The target is the crossover junction endodeoxyribonuclease RuvC from Streptosporangiales.

Target sequence: MTPQVMGIDLAAACSGIAMPRGTTHVIREPKARGKKRCLLDDLDRIDHVEEHVAGLLAHYAVDLAVIEDYAAGIKSAAAHRLAEIGGVVRLACHRAGVPIALVNVMHLKIYATGNGHAEKRDMAIAAYKRWNSAEFATDDECDAAWLRSMGMRRLGHPLEDLPQTHLAAMGKVAWPEVAEREAPC

Starting nanobody, numbered sequentially along the chain: QVQLQESGGGLVQAGGSLRLSCAASGNINSNYVFGWYRQAPGKERELVAGILGEDGTIYADSVKGRFTISRDNAKNTVYLQMNSLKPEDTAVYYCAVVHRYARPPDGKYRYWGQGTQVTVSS

All structures and binding effects here are computed, and only experiments could confirm them.

Q: In the nanobody's CDR3, H99 grazes target A58 and R100 rests against target A54. Is the H99N + R100P mutant predicted to bind more tightly or more loosely than the starting baseline?

A: Far more loosely, so the baseline stays. No reliable bound structure emerges. Proline removes a long side chain and restricts the backbone, which may distort the loop, though H99N could contribute too.

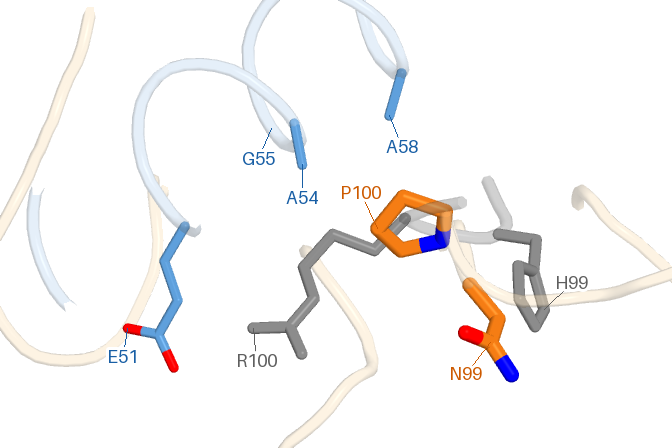
H99N + R100P near target A54 and A58, with old side chains gray, new ones orange and target residues blue. The close-ups each come from a single predicted structure, whose polar contacts are dashed; the discussion ignores those that don't recur across predictions.

Q: CDR2 residue L52 lies against target H52, G55 and L56, while P105 in CDR3 has no lasting contact. Is L52I + P105Y likely to make the binder stickier?

A: No, likely less sticky, and neither mutation is kept. I52 meets the same residues, and Y105 reaches target A61 and R181. The contacts do not explain the loss, though isoleucine's branch near the backbone may fit this helix less well.

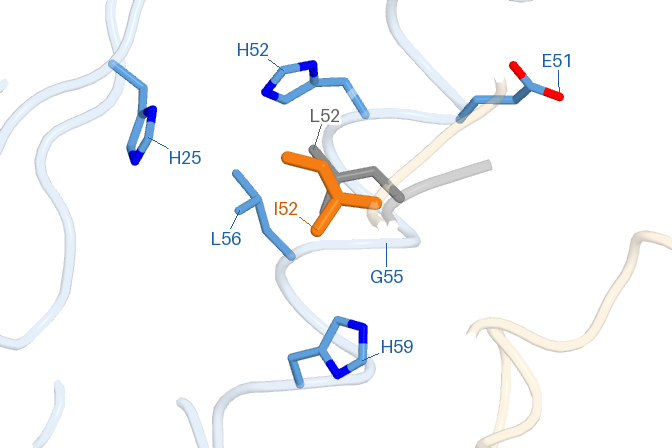
L52I beside target H52, G55 and L56.

Q: Neither P104 nor P105 in CDR3 touches the target consistently. Which direction does predicted affinity move with P104K + P105Y?

A: Upward, and this mutant becomes the baseline. K104 only brushes target R95 and A96, Y105 finds no regular partner, and binder Y101 loses contact with target A54. These contacts hardly account for the gain; replacing adjacent prolines may let the loop settle more comfortably.

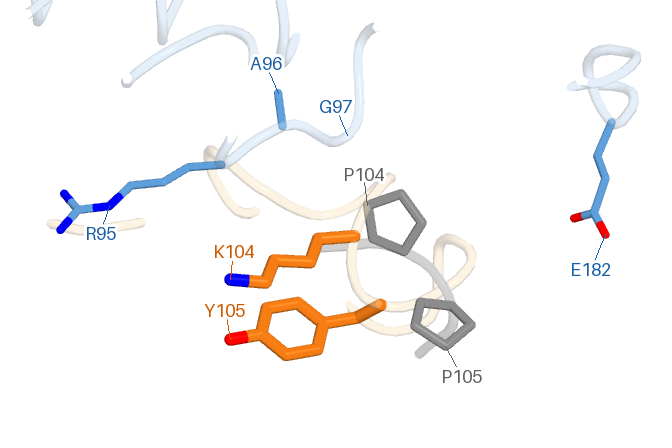
P104K + P105Y with target R95, A96 and G97.

Q: The backbone of CDR1 residue F34 hydrogen-bonds to target H59. In CDR3, Y101 hydrogen-bonds to target E50 and leans on target R95 and A96. Should we expect tighter or looser binding from F34I + Y101G?

A: Much looser binding is expected, and the pair is dropped. I34 preserves the backbone bond, but G101 merely skims target R95. Losing tyrosine's ring and hydroxyl is a plausible cause, although F34I might also disturb the nanobody's core.

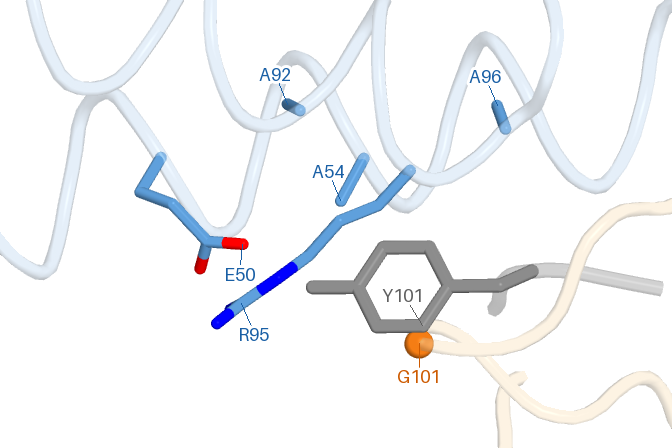
Y101G near target E50, R95 and A96.

Q: In CDR2, D55 sits near the similarly negative target E51, and G56 makes slight contact with target H52. Is D55Y + G56D likely to make the binder stickier?

A: Yes, likely stickier, and both mutations join the baseline. Y55 hydrogen-bonds to target D47 and lies across target D47, H48 and E51. D56 nestles against target H48 and H52, hydrogen-bonding to both, while binder I58 loses contact with target H25. Moving the carboxylate along by one position probably trades repulsion for hydrogen bonds, with tyrosine covering more of the helix.

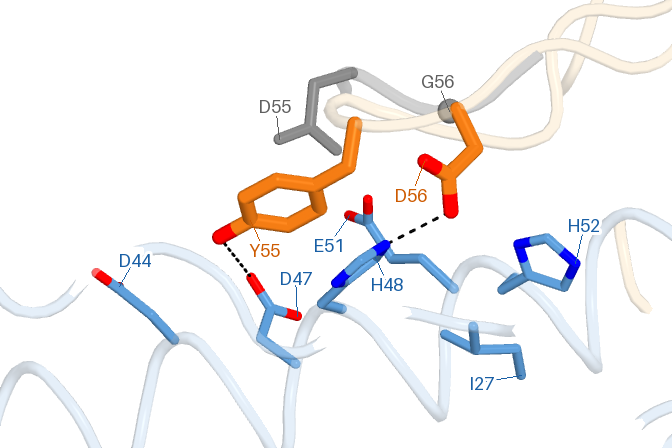
D55Y + G56D beside target D47, H48, E51 and H52.

Q: V33 in CDR1 contacts target H59, and G53 in CDR2 just reaches target E51. Which way does computed affinity go with V33L + G53T?

A: Downward, leaving the baseline unchanged. L33 touches target G55 and H59, and T53 meets target E51 and H52. However, binder E54 loses its backbone hydrogen bond to target E51, and binder Y55 loses its packing against target H48 and E51. The added bulk may nudge CDR2 out of place.

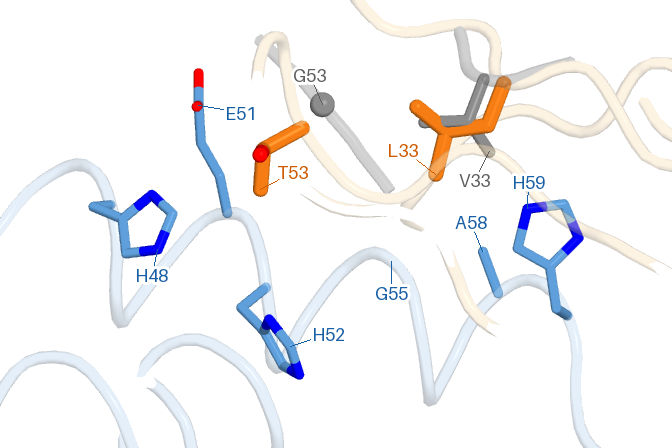
V33L + G53T with target E51, H52, G55 and H59.

Q: In CDR3, V98 sits against target A58, while R100 contacts target A54 and hydrogen-bonds to the backbone of target E51. Is V98K + R100V predicted to tighten or loosen binding?

A: To loosen it greatly, so the mutant is set aside. It has no dependable placement on the target. Lysine may be hard to accommodate at a small nonpolar contact, and valine cannot reproduce arginine's reach or hydrogen bonding.

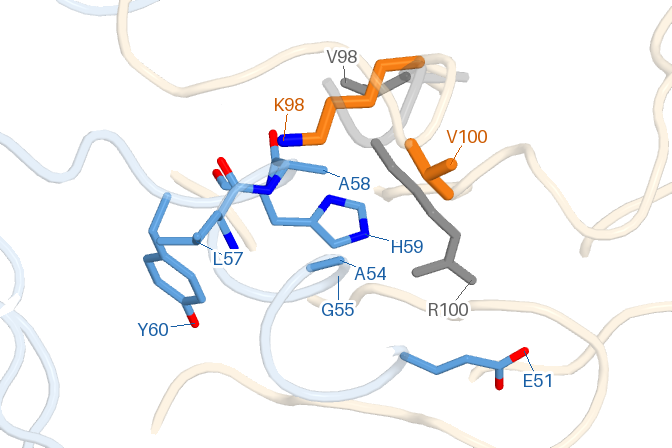
V98K + R100V laid onto the baseline's pose, near target E51, A54 and A58.

Q: Binder D56 bonds to target H48 and H52, and binder Y101 spans target E50, R95 and A96. Is a stickier binder likely with D56G + Y101R?

A: No, likely a far less sticky one, and the baseline holds. G56 has no persistent contact, and R101 lies against the similarly positive target R95. Binder I58 regains target H25, but binder Y55 loses target E51. Missing hydrogen bonds and charge repulsion probably both matter.

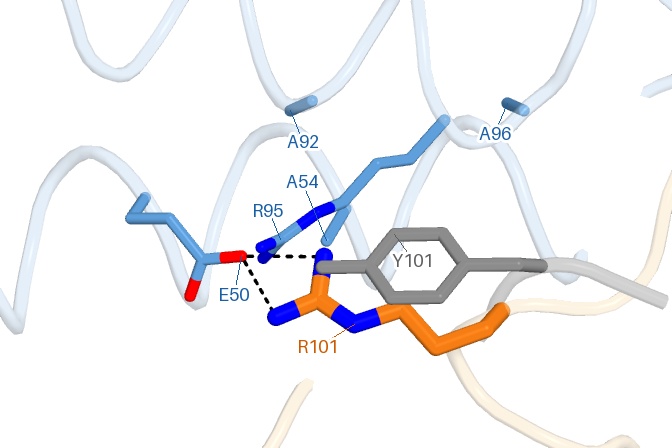
Y101R near target E50, R95 and A96.

Q: Binder L52 covers target H52, G55 and L56. R103 in CDR3 lies along target A61 and V62, hydrogen-bonding to the latter's backbone. Where does predicted affinity head with L52R + R103E?

A: Steeply downward, and neither mutation carries forward. The complex cannot be modelled with confidence. Arginine at 52 may force a charge into a close-packed site, while glutamate at 103 cannot donate a hydrogen bond as arginine does.

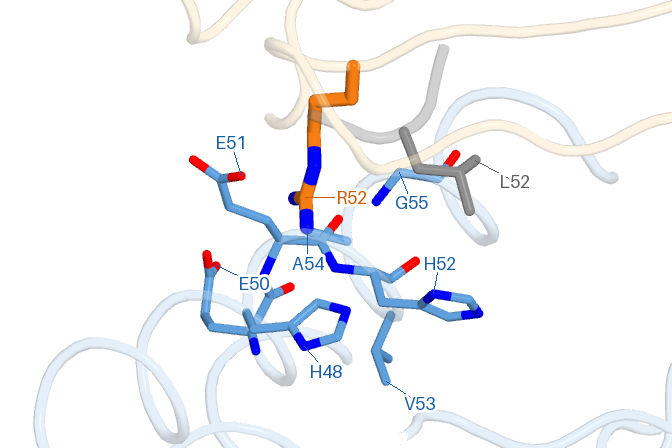
L52R placed on the baseline's pose, beside target E51, H52 and G55.

Q: Binder D56 engages target H48 and H52, and binder K104 now rests on target R95 and A96. Does D56T + K104Y give a tighter or looser predicted grip?

A: A looser one, so the baseline stands. T56 touches target H52 without either hydrogen bond, and Y104 lies against target H59, Y60 and A61. Binder R103 and Y105 gain contacts, while binder Y55 and I58 lose some. The new CDR3 packing apparently fails to repay the losses in CDR2.

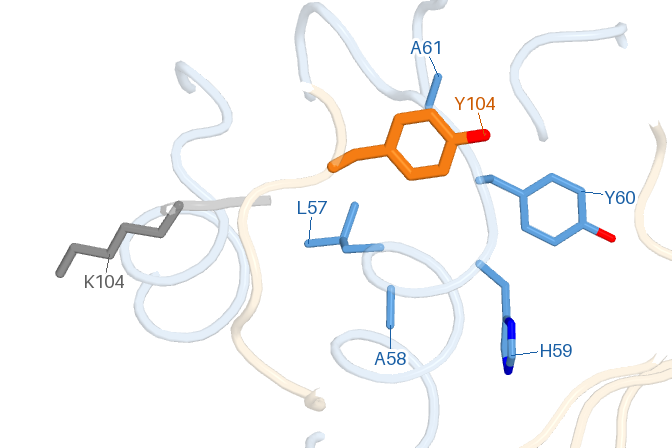
K104Y near target H59, Y60 and A61, with the old binder laid onto the new pose.

Q: Binder D56 pairs with target H48 and H52, while R110 in CDR3 only grazes target A58. Is D56R + R110Q likely to add stickiness?

A: No, it likely removes a great deal, and it is not kept. R56 contacts and hydrogen-bonds to target H48 and forms a salt bridge with target E51, but loses target H52. Q110 has no regular contact, binder Y55 loses target H48 and E51, and binder R100 loses target A54. The long arginine may gain its salt bridge at its neighbours' expense, though R110Q could share the blame.

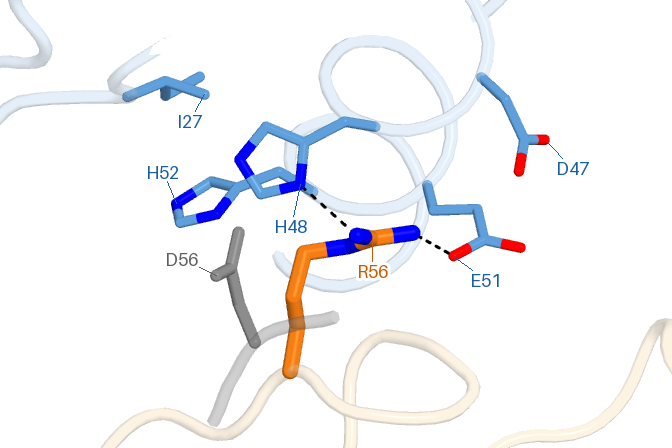
D56R beside target H48, E51 and H52.

Q: Binder R100 meets target A54 and the backbone of target E51, and binder K104 meets target R95 and A96. Which direction does modelled affinity take with R100N + K104Y?

A: Sharply downward, and the baseline remains. No convincing binding arrangement appears. K104Y allows a defined complex alongside D56T, so suspicion falls on asparagine being too short to replace R100, although R100N is not tested alone.

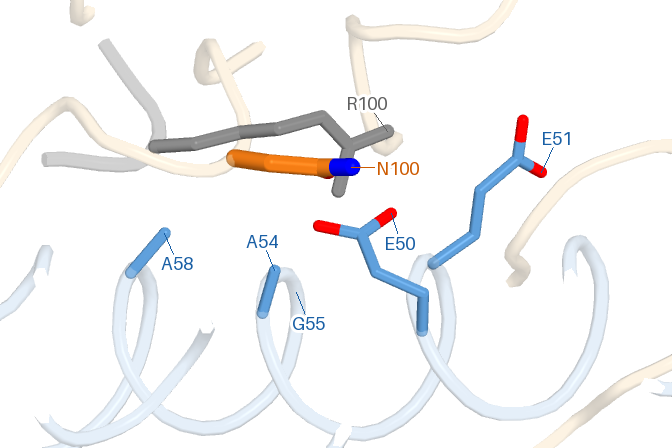
R100N near target E51, A54 and A58.

Q: R100L + K104L puts leucines at those same binder positions, which face target E51 and A54, and target R95 and A96, respectively. Is tighter or looser binding predicted?

A: Far looser, so both are discarded. The mutant's position on the target is again uncertain. Leucine offers neither charge nor side-chain hydrogen bonds, suggesting that nonpolar bulk is not enough at one or both sites.

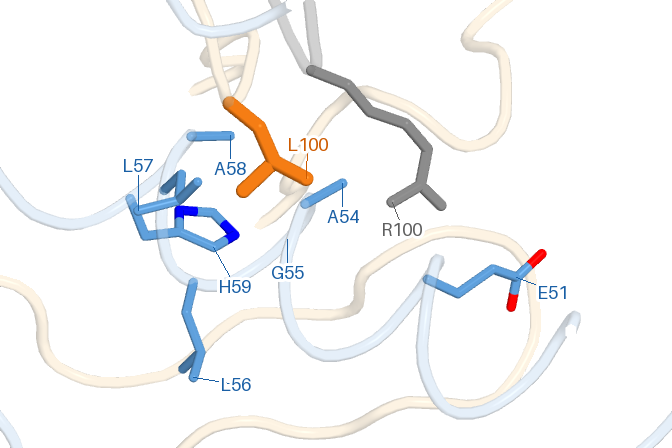
R100L superimposed on the baseline's pose, with target E51, A54 and A58.

Q: Binder G53 lightly touches target E51, and binder D56 bonds to target H48 and H52. Is G53N + D56E likely to make the nanobody stickier?

A: No, likely much less sticky, and the baseline is retained. E56 keeps both histidine bonds, and N53 presses against target E51. Yet binder E54 loses its backbone bond, and binder Y55 loses target H48 and E51. The same losses accompany G53T, hinting that position 53 has little room, though the longer glutamate may also shift the loop.

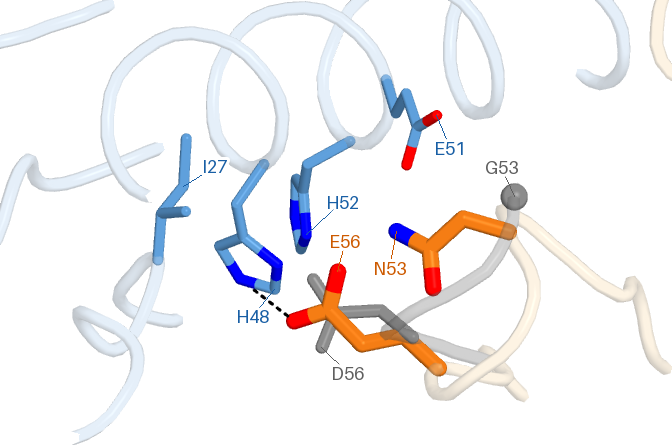
G53N + D56E beside target H48, E51 and H52.

Q: G35 in CDR1 scarcely reaches target H59, and binder L52 fits against target H52, G55 and L56. Which way does predicted affinity move with G35H + L52Y?

A: Far downward, and neither mutation is adopted. There is no trustworthy bound structure to inspect. Either new ring may crowd the target helix.

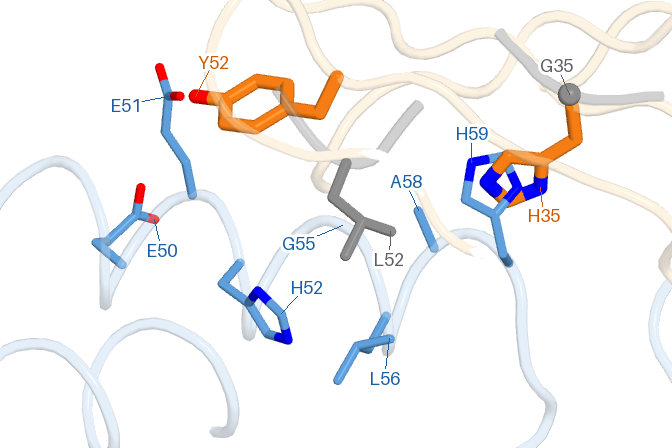
G35H + L52Y laid onto the baseline's pose, near target H52, G55, L56 and H59.

The best design carries D55Y + G56D + P104K + P105Y. It has a confidently modelled interface and is predicted to bind far better than the starting nanobody.

Final sequence: QVQLQESGGGLVQAGGSLRLSCAASGNINSNYVFGWYRQAPGKERELVAGILGEYDTIYADSVKGRFTISRDNAKNTVYLQMNSLKPEDTAVYYCAVVHRYARKYDGKYRYWGQGTQVTVSS

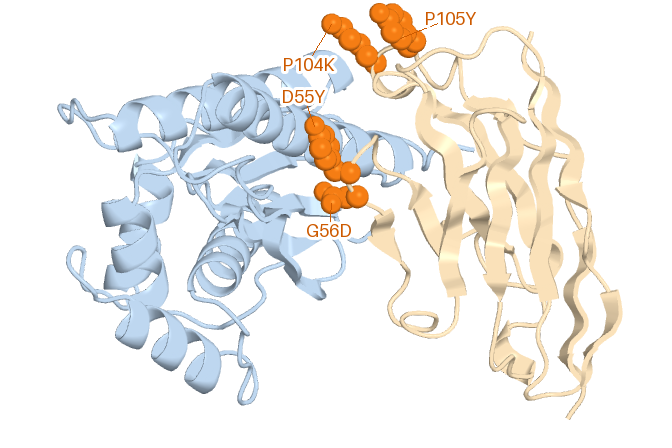
The whole final complex, with the target pale blue, the binder pale orange and the mutated side chains as orange spheres.

The predictions favor a binder that follows the target helix from D47 to H59. At one end, they favor tyrosine at binder position 55 and a short carboxylate at 56, facing target H48 and H52. In the middle, binder L52 and V98 supply moderately sized nonpolar side chains, and glycine at 53 appears to leave room for E54's backbone bond. At the other end, target H59 is held by packing from binder V33 and L47 and by hydrogen bonds from Y37 and the backbones of F34 and I51.

In CDR3, the favored residues are arginines at 100 and 103 to reach the target backbone, tyrosine at 101 to bridge target E50, R95 and A96, and lysine and tyrosine in place of the prolines at 104 and 105. Every mutant lacking R100 fails to yield a reliable complex.

Because the mutations come in pairs, each single-position preference is an inference. With that caution, the predictions argue against extra bulk at binder positions 35, 52 and 53, like charges beside target E51 or R95, and new contacts that cost CDR2 its existing fit.